# A minibinder on the surface of a viral deaminase

The target was a CMP/dCMP-type deaminase domain-containing protein from an unclassified Caudoviricetes virus. A 68-residue minibinder laid two helices across a surface formed by the target's N-terminal helix, neighboring strands and loops, and part of a later helix. All structures and outcomes here were computed, not measured, and real binding may differ.

Target sequence: MTPTQLCRYAATGSRDPSTKVGAVVTNADGLIVGGGFNDFPPGIPDHWWEDRELKYRGVVHAEANAILEAGRFHCLGGTIYVSAHPCRDCAKLIVASGLKKVVCPSGPWRDDPAIIATVNDAAELLQLCGIEMEEIGE

Starting binder: QNEFLDEEREDLEEVLEFLLEFLRDVIENGTSSPEEYRREYRFLMRIIDRIAERIERLEEEEEEEEEQ

The two are predicted to dock like this:
Amino acid sequence: MTPTQLCRYAATGSRDPSTKVGAVVTNADGLIVGGGFNDFPPGIPDHWWEDRELKYRGVVHAEANAILEAGRFHCLGGTIYVSAHPCRDCAKLIVASGLKKVVCPSGPWRDDPAIIATVNDAAELLQLCGIEMEEIGE
Amino acid sequence: QNEFLDEEREDLEEVLEFLLEFLRDVIENGTSSPEEYRREYRFLMRIIDRIAERIERLEEEEEEEEEQ
């Protein structure tokens, strides 16, 4: 099982009714050191999944959860595999974590102007900061 | 409908089976350091637990619909 397959399976753990995303972090040696899916942190009530505004206030993206589980030390020189293209905010975390590579599907996960913009911002930031991007299976 | 719940449950059961096979492989081929093994194990178990919870939830919904 590859890290890409594993992050796709990890996405099925998400309770998000509309968007399920998974992520896996490998260290510089290629060993799995963290993973996650988009989820609420502890203490957010389950009924927030049913209200779009509340969901967006509470949800933590898969990339952020995976980086937090791995810890910064284990991210140094590593790779993050994501079942969807990172957003602008996750790109900032990827750069700050010391990861050097992102593997993800190309393009926005929805044809929505706000999503297109944050995906374009993310790609620009990752390129500017020298993060390798590998786009896979569209 | 019961048929939509059955399909979702069966899809999740297939994913769970793949993850359990991967977990078995991790355990049997434990050449990783103890720390690396614990990280892989913890990550896999968290996903497995979440999927198992979803399957259990769907089974409960199916039983409730059958009683009505």

Each mutant was compared with the parent sequence, meaning the best design at that point. Substitutions always refer to the binder.

## V15I

The complex bearing V15I was predicted to be tighter than that of the parent sequence, and the substitution was kept. Like valine, isoleucine packed from the first helix against target Tyr9, and its extra carbon may have covered the ring better. Binder Glu53 also gained a salt bridge with target Arg15.

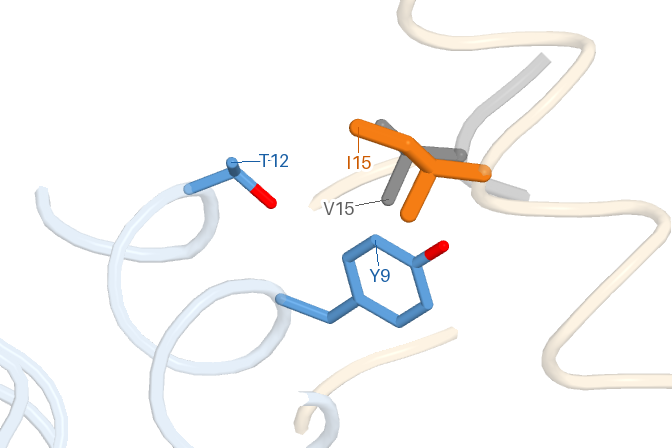
V15I beside target Tyr9 and Thr12, with the old side chain gray, the new one orange and target residues blue. In every panel, a dashed line is a polar contact in that particular model; a bond that most other predictions lack is treated as absent in the text.

## R54E

R54E likely left complex formation unaffected and was not adopted. On the second helix, Arg54 had hydrogen-bonded to the backbone of target Thr12 while lying near the like charge of Lys20. Glutamate instead formed a salt bridge with target Arg15, apparently an even trade.

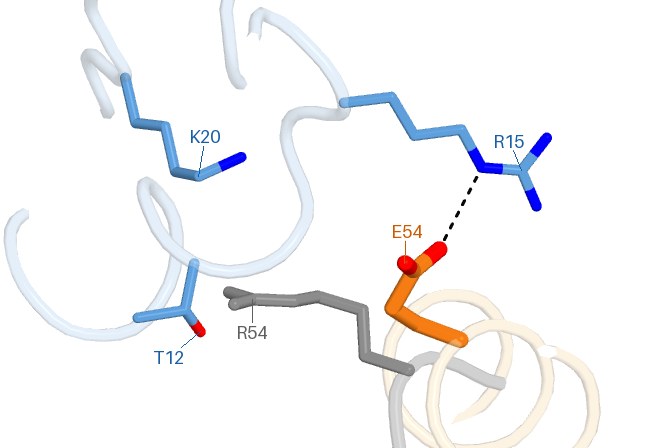
R54E with target Thr12, Arg15 and Lys20.

## F43Y

The model suggested that F43Y greatly loosened binding. Phe43, on the second helix, had rested against target Leu6, Val24 and Gly35. The mutant could not be placed reliably, but an added hydroxyl plausibly suited this nonpolar recess poorly.

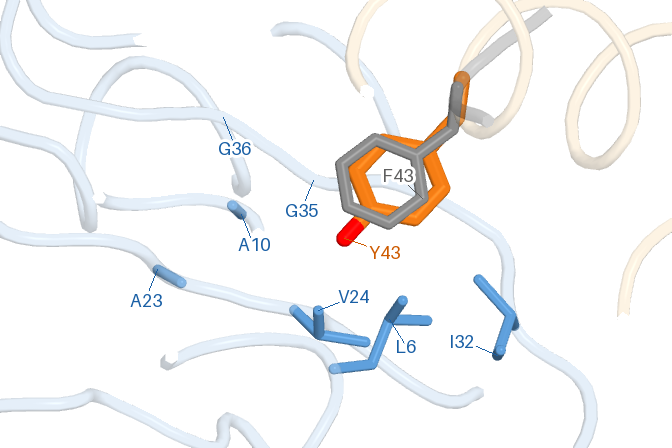
F43Y among target residues including Leu6, Val24 and Gly35.

## R39W

Once R39W was introduced, the design became a weaker binder in the prediction. From the second helix, Arg39 had hydrogen-bonded to target His74 and the backbone of Val33, Glu69 and Ala70. The mutant's position was uncertain, but a rigid indole could hardly replace arginine's spread of donors.

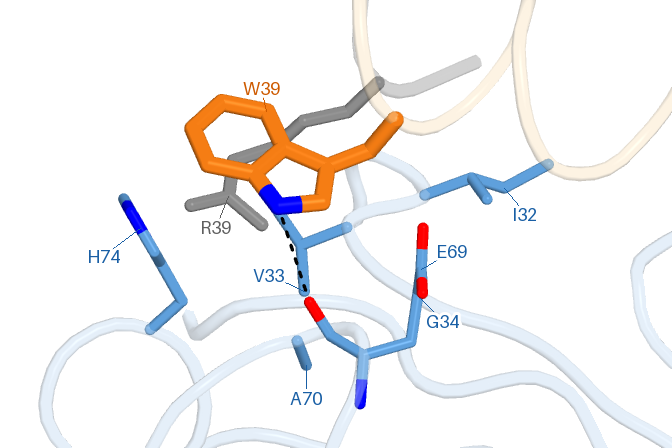
R39W near target Val33, Glu69, Ala70 and His74.

## I51K

For the I51K mutant, predicted affinity fell far below that of the parent sequence. Ile51, on the second helix, had only grazed target Tyr9 and Thr12. No dependable pose emerged, and such light contacts did not explain so large a loss.

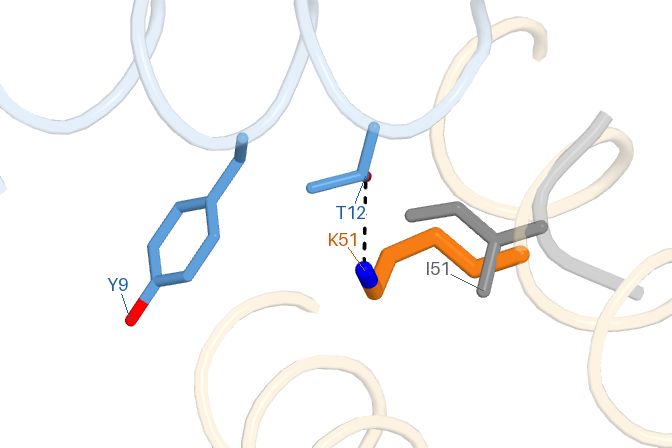
I51K beside target Tyr9 and Thr12.

## L19A and R50N

The complex carrying L19A and R50N was predicted to be much looser, with no well-defined arrangement. First-helix Leu19 had packed against target Met1 and Tyr9. Second-helix Arg50 had hydrogen-bonded to the target's Gly13 backbone, leaned on Phe37 and paired with Asp39. Both replacements were shorter, and this mutant could not separate their effects.

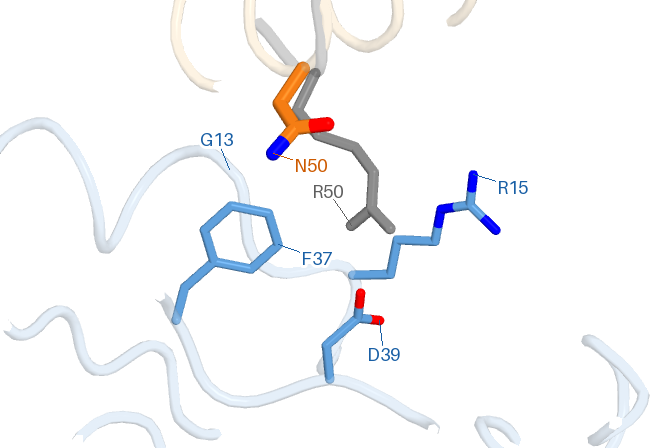
R50N, with the mutant laid onto the earlier design's pose, near target Gly13, Arg15, Phe37 and Asp39.

## I47L

I47L likely favored complex formation and entered the parent sequence. On the second helix, isoleucine had touched target Ala10, whereas leucine reached Phe37 as well. Branching farther from the backbone seemed to fit this hydrophobic patch better. Elsewhere, binder Leu12 met target Thr12, and binder Glu36 hydrogen-bonded to target Asn27, though near the like charge of Asp29.

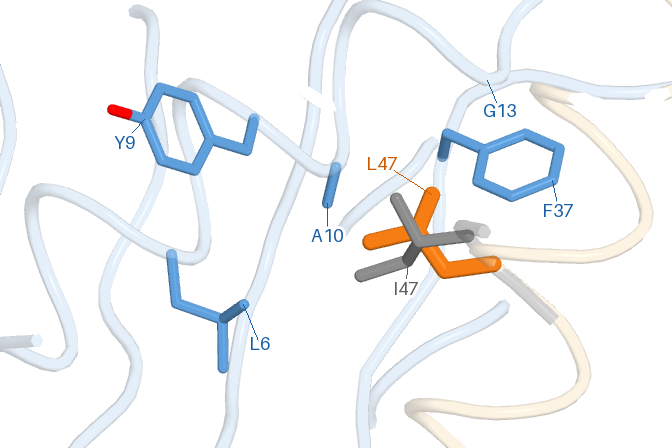
I47L among target residues including Ala10 and Phe37.

## R54N

The modeled complex suggested that R54N tightened binding, and it was carried forward. Asparagine preserved the hydrogen bond to the target's Thr12 backbone and added bonds to the Gly13 backbone and Arg15. It also removed the positive charge near target Lys20. Because glutamate had done that too without benefit, the amide's hydrogen bonding was the likelier explanation.

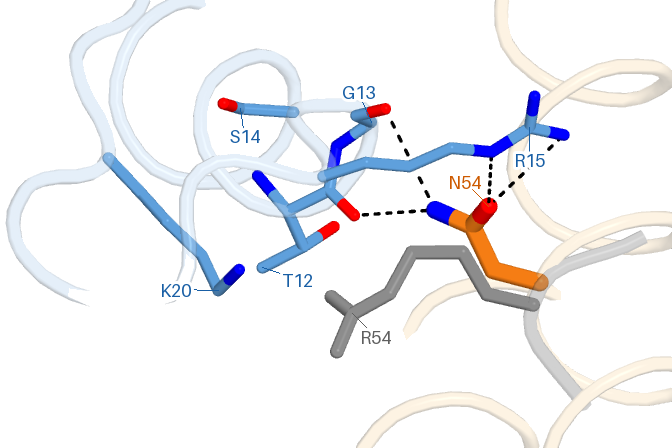
R54N with target Thr12, Gly13, Arg15 and Lys20.

## I51Y

With I51Y, the design was expected to become a much weaker binder. Where isoleucine had brushed the target, tyrosine packed on Thr12 and hydrogen-bonded to the Tyr9 backbone. The first helix, however, rearranged its contacts: binder Leu12 and Ile15 lost target Thr12, and Phe18 lost Tyr9, which binder Asp11 and Glu14 now touched. The bulky ring may have crowded that helix aside.

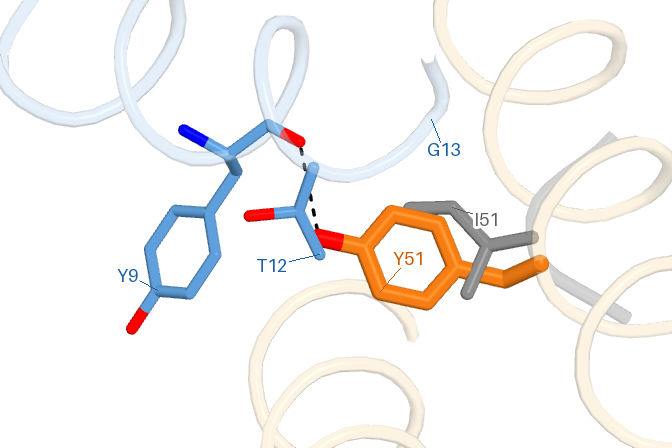
I51Y beside target Tyr9, Thr12 and Gly13.

## I51V

The predicted affinity of the I51V mutant matched that of the parent sequence, which stayed unchanged. Valine still skimmed target Thr12 and Gly13, though no longer Tyr9. Together with the lysine and tyrosine mutants, this suggested a position suited to compact nonpolar side chains.

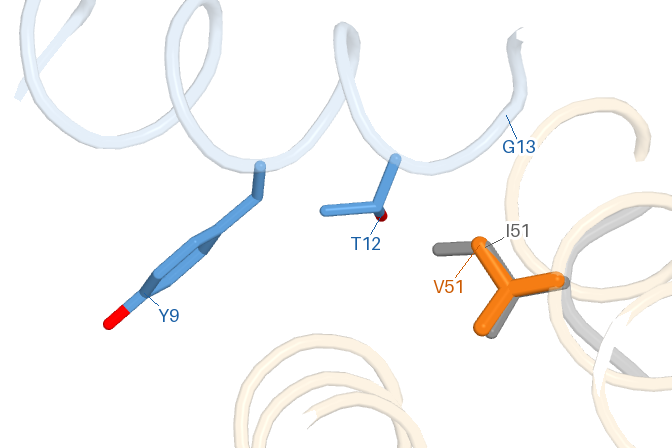
I51V beside target Tyr9, Thr12 and Gly13.

## F18I and F43S

The complex bearing F18I and F43S was likely far looser and had no trustworthy pose. First-helix Phe18 had lain against target Tyr9, and Phe43 against Leu6, Val24, Gly35 and Glu69. Serine would probably leave that recess unfilled, although neither substitution was tested alone.

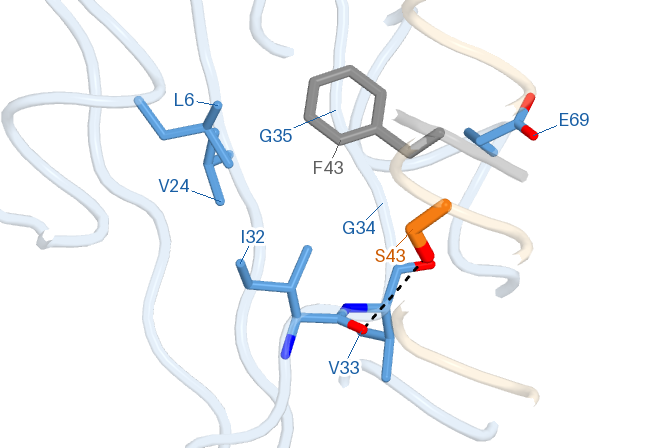
F43S among target residues including Leu6, Val24, Gly35 and Glu69.

## L12I and L47Q

Together, L12I and L47Q were predicted to disfavor complex formation strongly. First-helix Leu12 had contacted target Thr12, while Leu47 had bridged Ala10 and Phe37. The model could not settle on a pose. A polar amide on a hydrophobic patch was a plausible cause, but altered branching at position 12 may have contributed.

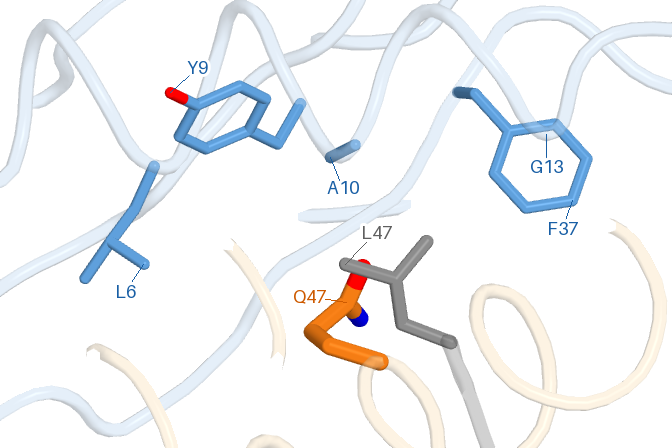
L47Q among target residues including Ala10 and Phe37.

## R50P

The model indicated that R50P loosened binding sharply. Proline still packed on target Gly13 and Phe37, but gave up the Gly13 hydrogen bond, the Asp39 salt bridge and packing against Arg15. Lacking a backbone NH, it may also have strained the helix.

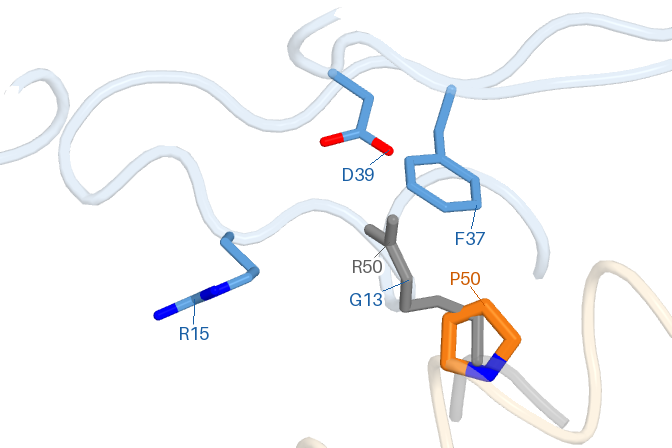
R50P with target Gly13, Arg15, Phe37 and Asp39.

## R50N

Once R50N was introduced alone, the design became a much weaker binder in the model. Asparagine retained the bond to target Gly13 and the packing on Phe37, but lost Asp39 and Arg15. Binder Glu53 and Asn54 also lost their polar links to Arg15. Arginine's reach and charge thus seemed important, and their loss could have sufficed to explain the earlier L19A and R50N result.

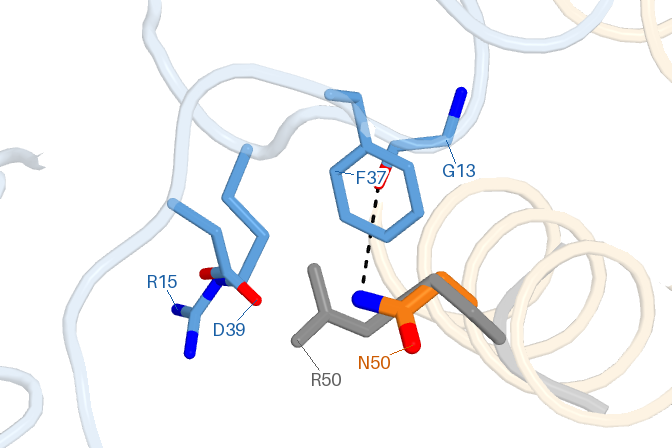
R50N with target Gly13, Arg15, Phe37 and Asp39.

## E8L and F18D

For the mutant combining E8L and F18D, predicted affinity rose, and both substitutions were retained. Position 8, on the first helix, made no lasting target contact before or after. Asp18 packed on target Tyr9 as phenylalanine had and added a hydrogen bond to it, while binder Arg46 lost its bond to the target's Gly35 backbone. A carboxylate suits a tyrosine hydroxyl, but the gain could not be assigned to either substitution.

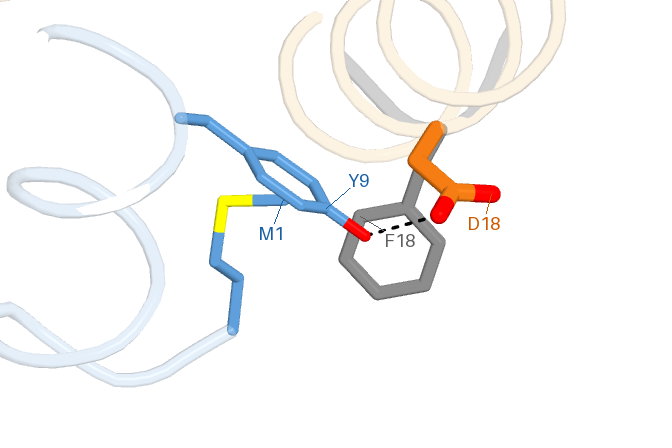
F18D near target Met1 and Tyr9.

## F22Y

The complex bearing F22Y was likely no different in strength, so the parent sequence stood. First-helix Phe22 had touched target Met1 and Ile32, whereas tyrosine kept only Met1. Binder Arg46 regained its bond to the target's Gly35 backbone, perhaps offsetting the loss.

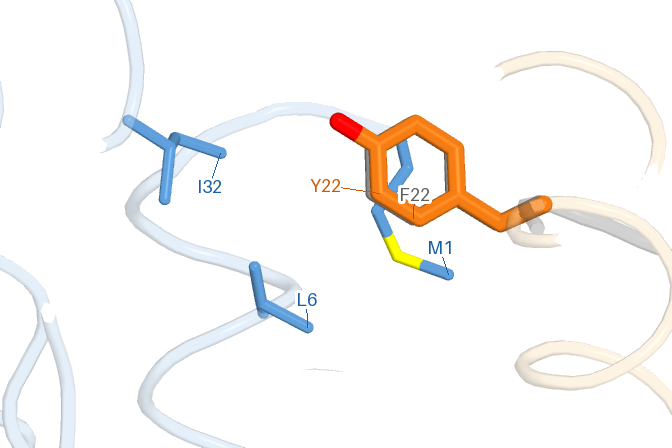
F22Y near target Met1, Leu6 and Ile32.

## The resulting design

The best design combined E8L, V15I, F18D, I47L and R54N. It was predicted to bind far better than the starting binder, with a confidently modeled interface.

Final binder: QNEFLDELREDLEEILEDLLEFLRDVIENGTSSPEEYRREYRFLMRLIDRIAENIERLEEEEEEEEEQ

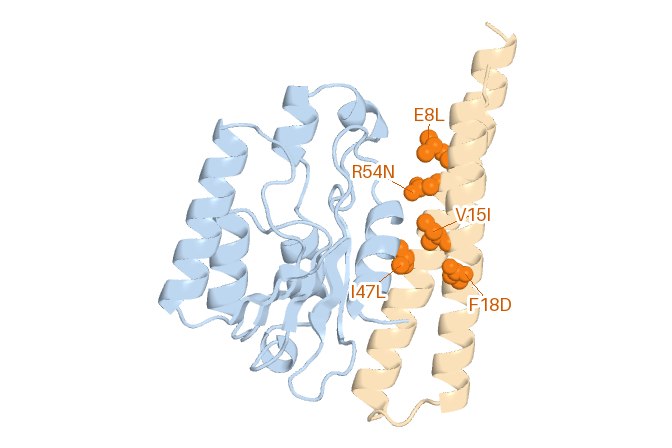
The whole final complex, with the target pale blue, the binder pale orange and side chains that differ from the start as orange spheres.

## What the target wanted from a binder

The predictions favored a hydrophobic center on the second helix, with Phe43 against target Leu6, Val24 and Gly35, and Leu47 spanning Ala10 and Phe37. Arginines flanked it: Arg39 bonded to target His74 and nearby backbone, and Arg50 reached Gly13 and Asp39. Farther along, a short neutral amide at position 54 suited the target's Thr12 to Arg15 stretch.

On the first helix, the predictions favored isoleucine over valine at position 15, against target Tyr9. Aspartate at 18 was favored only as tested, alongside Leu8, while position 22 accepted phenylalanine or tyrosine.

The models argued against tyrosine at 43, tryptophan at 39, and proline or asparagine at 50. Evidence against serine at 43 and glutamine at 47 came only from double mutants. Position 51, despite its light contact, was best kept compact and nonpolar, as isoleucine or valine rather than lysine or tyrosine.